Interviewer: The target is a hemerythrin-like domain-containing protein from Hwanghaeella grinnelliae: MPSNRPPQGSFFVPRAGKIGIAQIDADHQDIVEALEALRQHLDDAAYDPVAKLQELVALLTAHFRREEDLMRQAEYPQADRHAYHHAKTIVEIQDVVSRVDSSGDVDIVDLRSLYKVLIDDIFPADLHFQEYLVGIGRLK

The starting design is a 78-residue minibinder: QYYLVIKVLKKYGIDENNPYFKLLLFVVDDIEDDSEEEQYNTAFNFLINLFPDLSEKEAREIAKEMVEAIKEIKKERQ

Here is the predicted structure of the unmutated complex.
Amino acid sequence: MPSNRPPQGSFFVPRAGKIGIAQIDADHQDIVEALEALRQHLDDAAYDPVAKLQELVALLTAHFRREEDLMRQAEYPQADRHAYHHAKTIVEIQDVVSRVDSSGDVDIVDLRSLYKVLIDDIFPADLHFQEYLVGIGRLK
Amino acid sequence: QYYLVIKVLKKYGIDENNPYFKLLLFVVDDIEDDSEEEQYNTAFNFLINLFPDLSEKEAREIAKEMVEAIKEIKKERQ
Repeated sequence: MPSNRPPQGSFFVPRAGKIGIAQIDADHQDIVEALEALRQHLDDAAYDPVAKLQELVALLTAHFRREEDLMRQAEYPQADRHAYHHAKTIVEIQDVVSRVDSSGDVDIVDLRSLYKVLIDDIFPADLHFQEYLVGIGRLK
Repeated sequence: QYYLVIKVLKKYGIDENNPYFKLLLFVVDDIEDDSEEEQYNTAFNFLINLFPDLSEKEAREIAKEMVEAIKEIKKERQ
């Protein structure tokens, strides 16, 4: 197995998506690693992909709450707009959960839907928060 | 500026109306100095995972053309 070649179809956070807030960047990395582990083990009943998907959804929702808390603590003017974006995103997560509950399985389309959720959270919404913190001198 | 990458994307129907258009340009900027193999793998993985209407074959074709566009842009800067 080539050691310096990423697997085809793998999930990743682009380097441009690192915002420089340690807890937020770590959350993004934890979520994408959970997504990738699921992708690699979709055919493994012992892995229990349905249970692992539920854990991933919990990671996403906890991450949203941490972001909202940080934004309020920093008095970010767009905190309510960002929370509204998260609320819309929760609808997309619920659609994935409903499909999995109905079918009893997880497939690659479910994972790509959740990857889209992560990417849409980072770009541009989290990057705007990073710019705000730089502008008020609390980052960089 | 990534004019040649934009030309490739538009050839395949991906333009500024697509919500990931700007994000693709950010990804290209990140990988500009990576190896051609790494550029290809990154572009392909991003396309196949975020563009559900693309077949695997289409994602490979677009990724190959994006790598060639990056190569041409770098050649023009010399």

Where do they meet?

Designer: The binder's second and third helices lie against the target's N-terminal stretch, roughly Q8 to A16, and a patch formed by its R112, Y115, K116, I119, D120 and F123. Every structure and binding effect here is computed, not measured. Each variant is compared with the reference, the best design so far.

Interviewer: What does D30G+L50Y do?

Designer: The modelled interaction gets weaker. Binder D30 hydrogen-bonds to the backbone of target R15 and A16, whereas glycine keeps only its own backbone bond to R15. At binder position 50, tyrosine gains a hydrogen bond to target D120 but leaves Y115, and binder Y20 loses its bond to D120. Either mutation could be responsible.

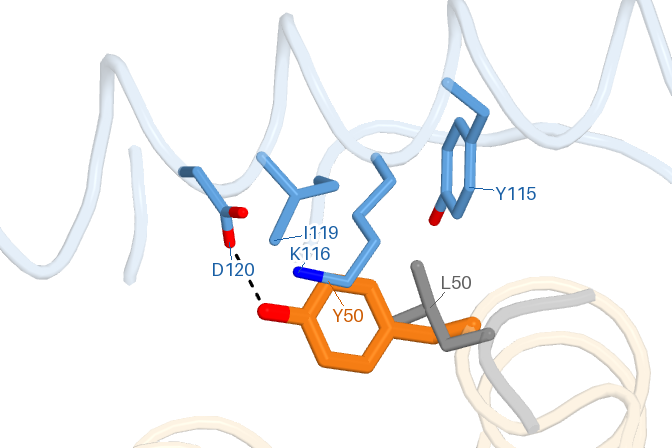
L50Y beside target Y115, K116, I119 and D120, with the old side chain gray, the new one orange and target residues blue. Here and below, any dashes link polar atoms that lie close in one sampled model; the text counts only contacts that most of the models share.

Interviewer: And L23M+N45F+F46M+L50V?

Designer: Predicted affinity is lower. Binder M23 adds contact with target I119, and M46 keeps the contacts with target F12 and P14. But phenylalanine at 45 cannot replace asparagine's hydrogen bond to the target G9 backbone, and the shorter V50 reaches only target Y115, losing K116 and I119. Those losses may outweigh the gain.

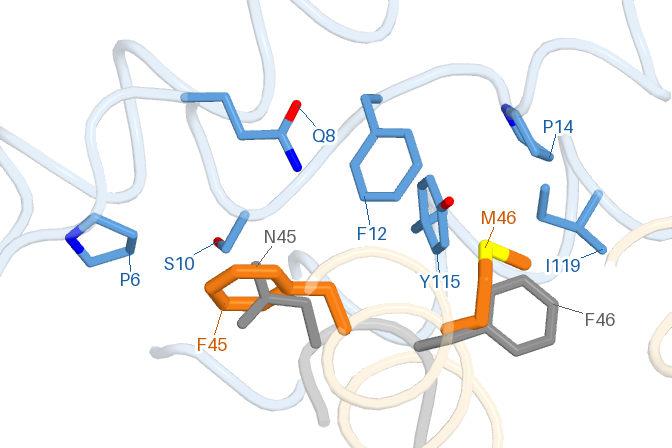
N45F and F46M near target S10, F12 and P14.

Interviewer: What about D34E+L50Q?

Designer: It is predicted to destabilize the complex considerably. Binder position 34 loses its salt bridge to target R15, although binder D30 forms one instead. Q50 touches only target Y115. A polar amide is probably a poor substitute for leucine against I119 and the hydrocarbon stem of K116.

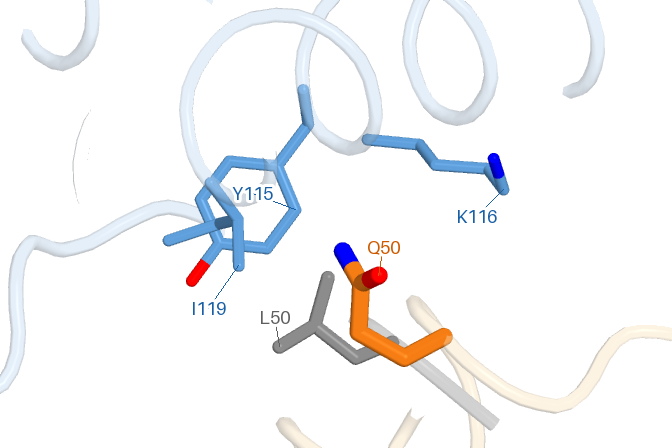
L50Q with target Y115, K116 and I119.

Interviewer: How does D34Y fare?

Designer: It is predicted to be neutral, so the reference stays. The tyrosine makes no lasting target contact, and binder D30 again takes over the salt bridge to target R15. That bridge from 34 seems dispensable, which points toward L50Q in the previous variant.

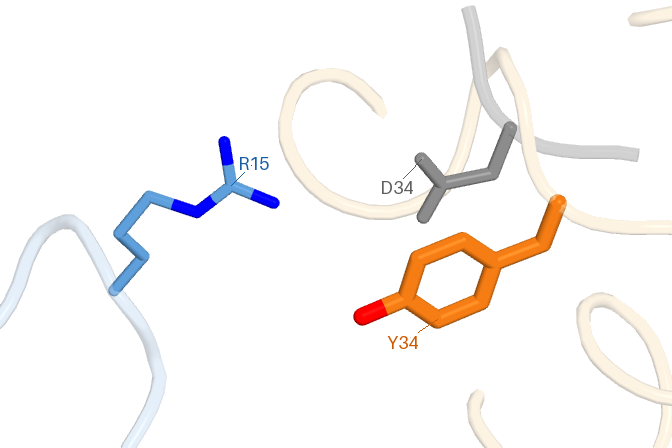
D34Y and target R15.

Interviewer: What happens with N49D?

Designer: Predicted affinity is about the same, and the mutation is not kept. Binder N49 hydrogen-bonds to target R112 and the backbone of G9 and S10. Aspartate cannot donate hydrogen bonds and loses those backbone links, but it forms a salt bridge with R112 and stays against F11 and Y115. The exchange may roughly balance.

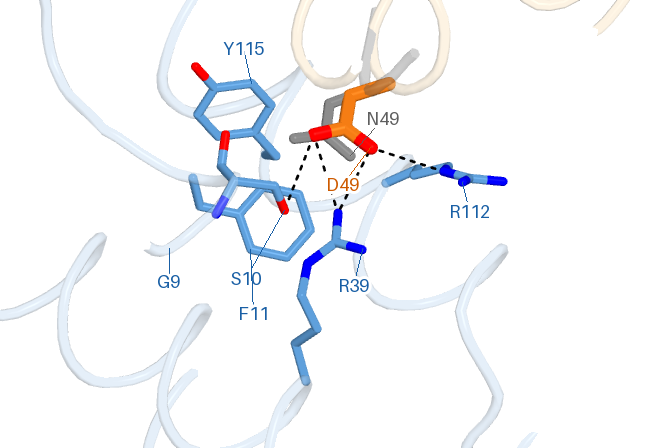
N49D among target G9, S10, F11, R112 and Y115.

Interviewer: And L23Q+E56F?

Designer: The modelled interaction gets much weaker. Binder Q23 still touches target F123, while position 56 goes from grazing target Q8 to resting against P7. These contacts don't explain the drop, though a polar glutamine may suit the aromatic F123 less than leucine does.

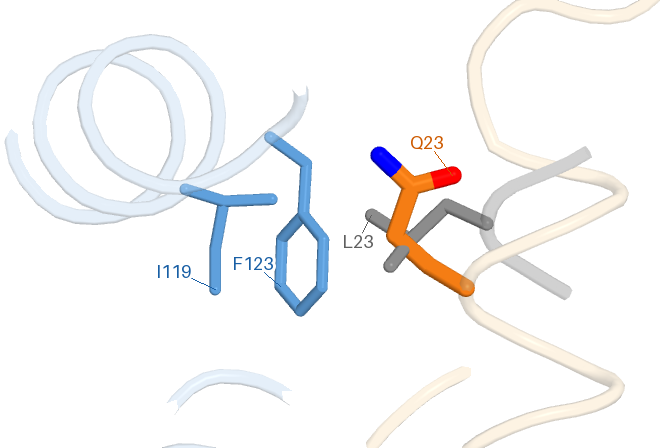
L23Q beside target I119 and F123.

Interviewer: What does S55T do?

Designer: It is predicted to be beneficial, and becomes the reference. Neither serine nor threonine at this binder loop position holds a contact with the target. Binder F26 gains contact with target A16, but that also appears in the neutral variants, so the cause is unclear.

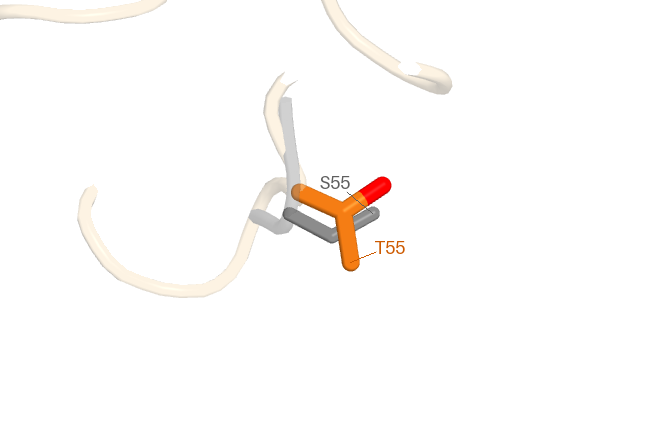
S55T, with no target residue close enough to draw.

Interviewer: How about F26K+N45S?

Designer: Predicted affinity is higher, and both mutations carry forward. Binder K26 keeps contact with target A16 but gives up F123. The small S45 retains hydrogen bonds to the target backbone at G9 and S10 and adds one at P7. Binder E37 also gains a salt bridge to target R5, and binder E38 meets P6. Serine may let the target's loop settle closer, though the mutations aren't tested separately.

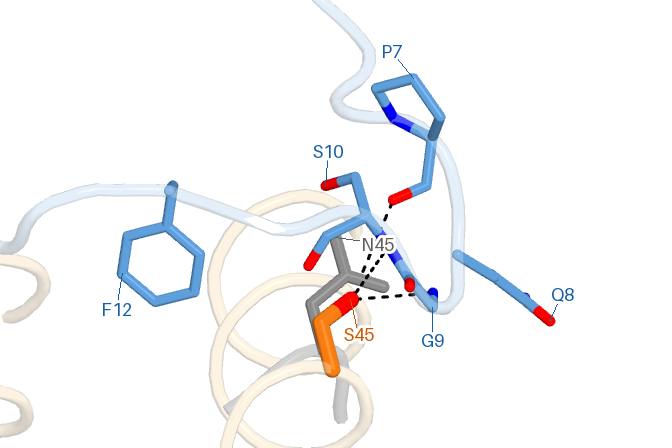
N45S along target P7, Q8, G9, S10 and F12.

Interviewer: And I48R+N49L?

Designer: That is computed to be strongly unfavorable. Binder R48 puts a positive charge close to target R112. L49 still lies against target F11 and Y115, but loses the hydrogen bonds to G9, S10 and R112 with no salt bridge in return. The contacts with target R5 and P6 also vanish. Repulsion and lost bonding could both contribute.

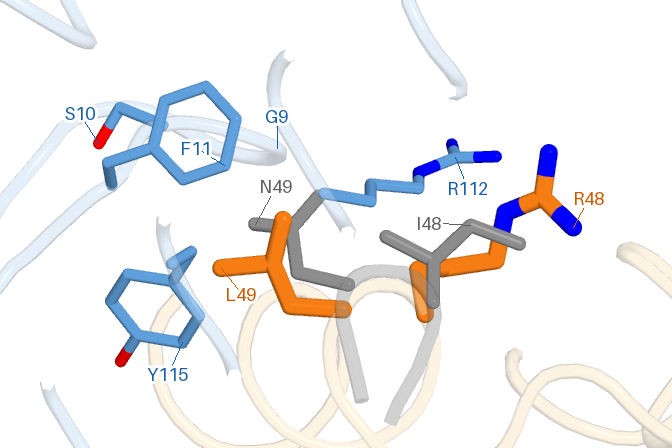
I48R and N49L near target G9, S10, F11, R112 and Y115.

Interviewer: What comes of S45N+L50F?

Designer: The pair is predicted to be deleterious. Restoring asparagine at binder position 45 removes the bond to target P7, and binder E37 and E38 no longer nestle against R5 and P6. F50 touches the same target residues as leucine, but binder Y20 loses contact with target I119. This fits a preference for serine at 45, though the bulkier ring may also matter.

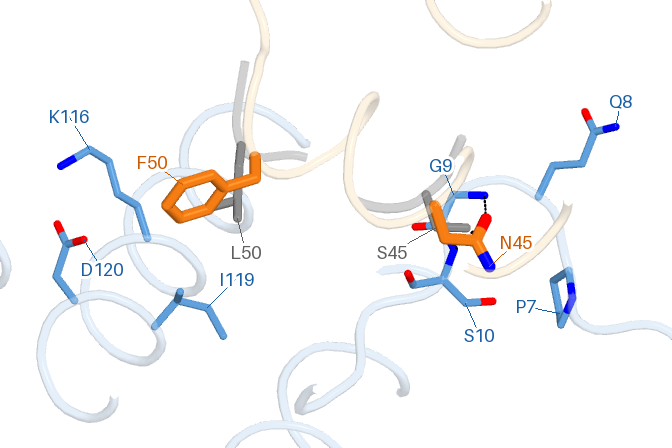
S45N and L50F with target P7 to S10, K116, I119 and D120.

Interviewer: What about P19K?

Designer: The modelled interaction is essentially unchanged, so the reference stands. Proline in this binder loop has no persistent target contact. Lysine forms a salt bridge with target D120 but also approaches the positive K116, and the two effects may cancel.

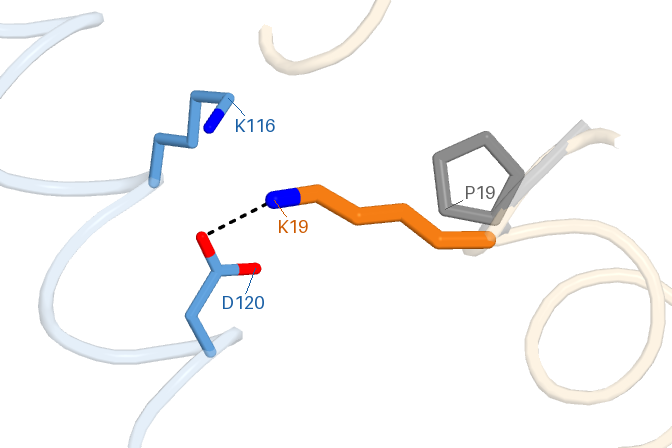
P19K with target K116 and D120.

Interviewer: And N17D?

Designer: It is predicted to be neutral and is not adopted. Neither residue at this binder loop position engages the target, so the added charge has no evident partner there.

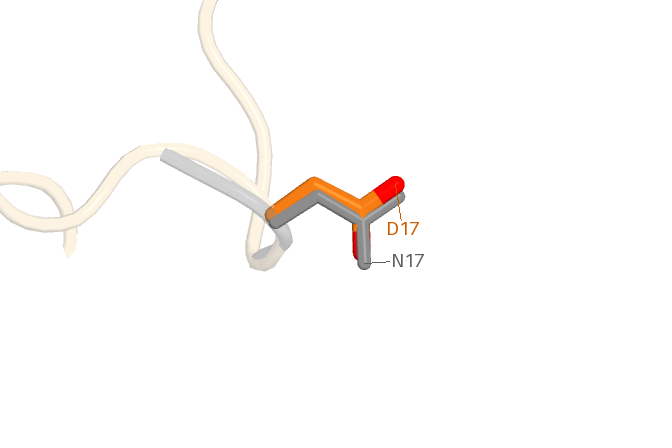
N17D, with no target residue near enough to show.

Interviewer: How does E38N+F44K+N49A+L50A fare?

Designer: Predicted affinity is far lower, and the binder cannot be placed reliably. In the reference, binder E38 touches target P6 and binder F44 touches Q8, while N49 and L50 both adjoin target Y115. Alanines would remove the hydrogen bonding at 49 and much of the nonpolar surface at 50, but the loss cannot be assigned to one mutation.

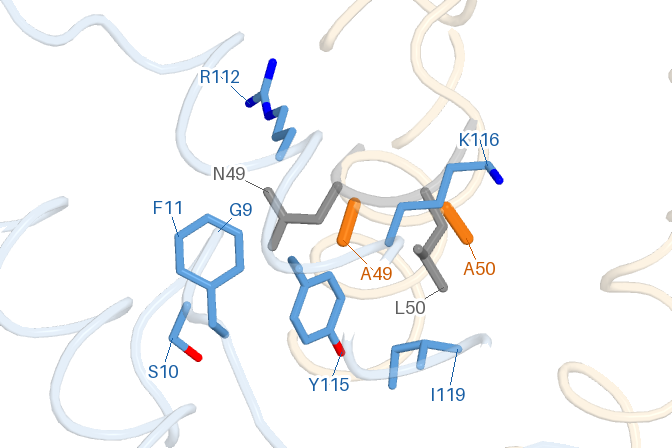
N49A and L50A, laid onto the reference pose, near target G9, S10, F11, R112, Y115, K116 and I119.

Interviewer: What does L9M+P19K+I31V+A59V do?

Designer: It is predicted to stabilize the complex, and becomes the reference. Binder K19 again pairs with target D120 near K116. Binder M9, V31 and V59 make no sustained target contact, and I31 only brushed target R15. Elsewhere, binder F44 gains target G9 and binder S45 gains F12, while binder R60 loses a hydrogen bond to Q8. Since P19K alone is neutral, the others may help through the binder's internal packing, but the contacts don't settle it.

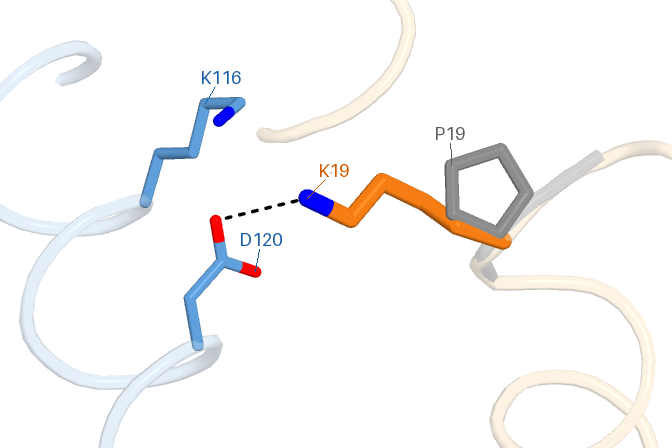
P19K beside target K116 and D120.

Interviewer: And L23F+E38D+F46I+L50N?

Designer: The modelled interaction gets far weaker. Binder F23 adds target I119, D38 gains contacts with target S3 and R5, and I46 stays against target F12. N50, however, keeps only target Y115. Losing K116 and I119 echoes the valine and glutamine variants, making position 50 a likely contributor.

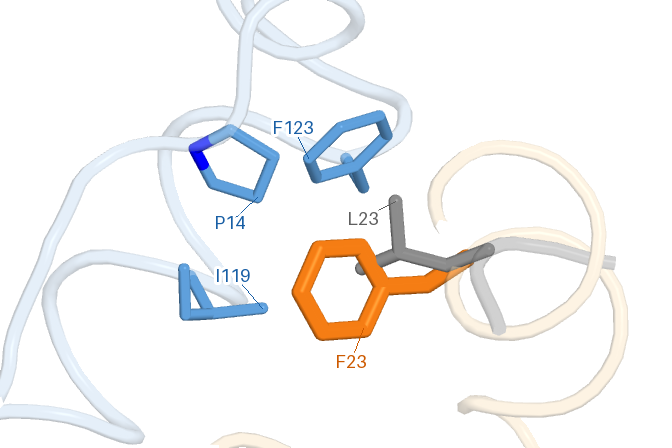
L23F with target P14, I119 and F123.

Interviewer: What about K26P+E38D+S45R+N49G?

Designer: It is predicted to be highly deleterious, with no dependable bound arrangement. Proline could disrupt the binder's second helix, where K26 meets target A16. Arginine may crowd the target loop that S45 bonds to, and glycine removes the side chain at 49 entirely. Binder E38 has no stable contact to lose. These explanations remain inferences.

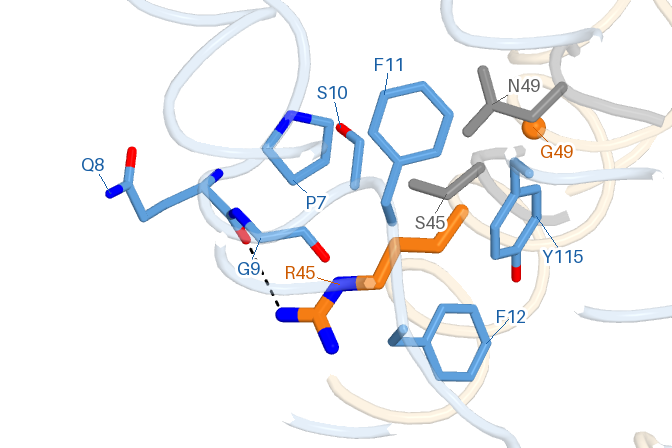
S45R and N49G near target P7 to F12 and Y115.

Interviewer: And D30N+E37D+E38R+L50D?

Designer: That is computed to be very unfavorable, and the binder's position is again uncertain. Binder D30 loses its charge beside target R15, E37 is shortened where it pairs with target R5, and R38 adds positive charge nearby. D50 would put a carboxylate where leucine covers target Y115, K116 and I119. Any of these could contribute.

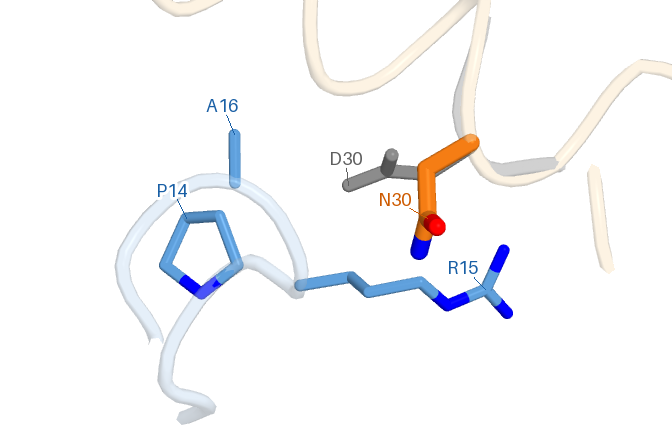
D30N, laid onto the reference pose, beside target P14, R15 and A16.

Interviewer: Which design is best overall?

Designer: The one carrying L9M+P19K+F26K+I31V+N45S+S55T+A59V. Its predicted affinity is far higher than the starting design's, and its interface is modelled with confidence.

Its sequence is: QYYLVIKVMKKYGIDENNKYFKLLLKVVDDVEDDSEEEQYNTAFSFLINLFPDLTEKEVREIAKEMVEAIKEIKKERQ

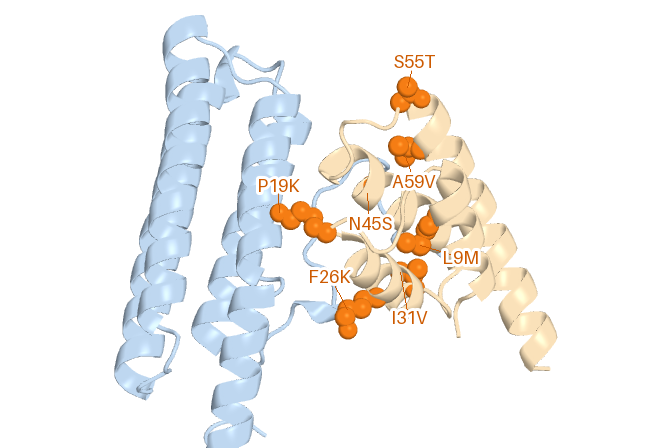
The final complex, with the target pale blue, the binder pale orange and side chains that differ from the start as orange spheres.

Interviewer: What does this target want from a binder?

Designer: The predictions favor polar side chains along the target's N-terminal backbone. That means a small serine at binder position 45 and asparagine at 49, bonding to target G9 and S10, plus D30 at the backbone of target R15 and A16. Aspartate is tolerated at 49, apparently by pairing with target R112.

They also favor leucine at binder position 50, against target Y115, K116 and I119. Every variant replacing it has lower predicted affinity, although each carries other mutations too. Around it, the best design uses nonpolar L23 and V27 at target P14, with L23 also reaching F123, and F46 at target F12. Binder Y20 bonds to target D120, and binder E37 pairs with target R5. Binder positions 17, 19 and 34 accept the single mutations tried.

With the caution that these come from combined mutations, the predictions argue against small, polar or aromatic replacements at 50, bulk at 45, a residue at 49 whose side chain cannot hydrogen-bond, and positive charge at 48 beside target R112.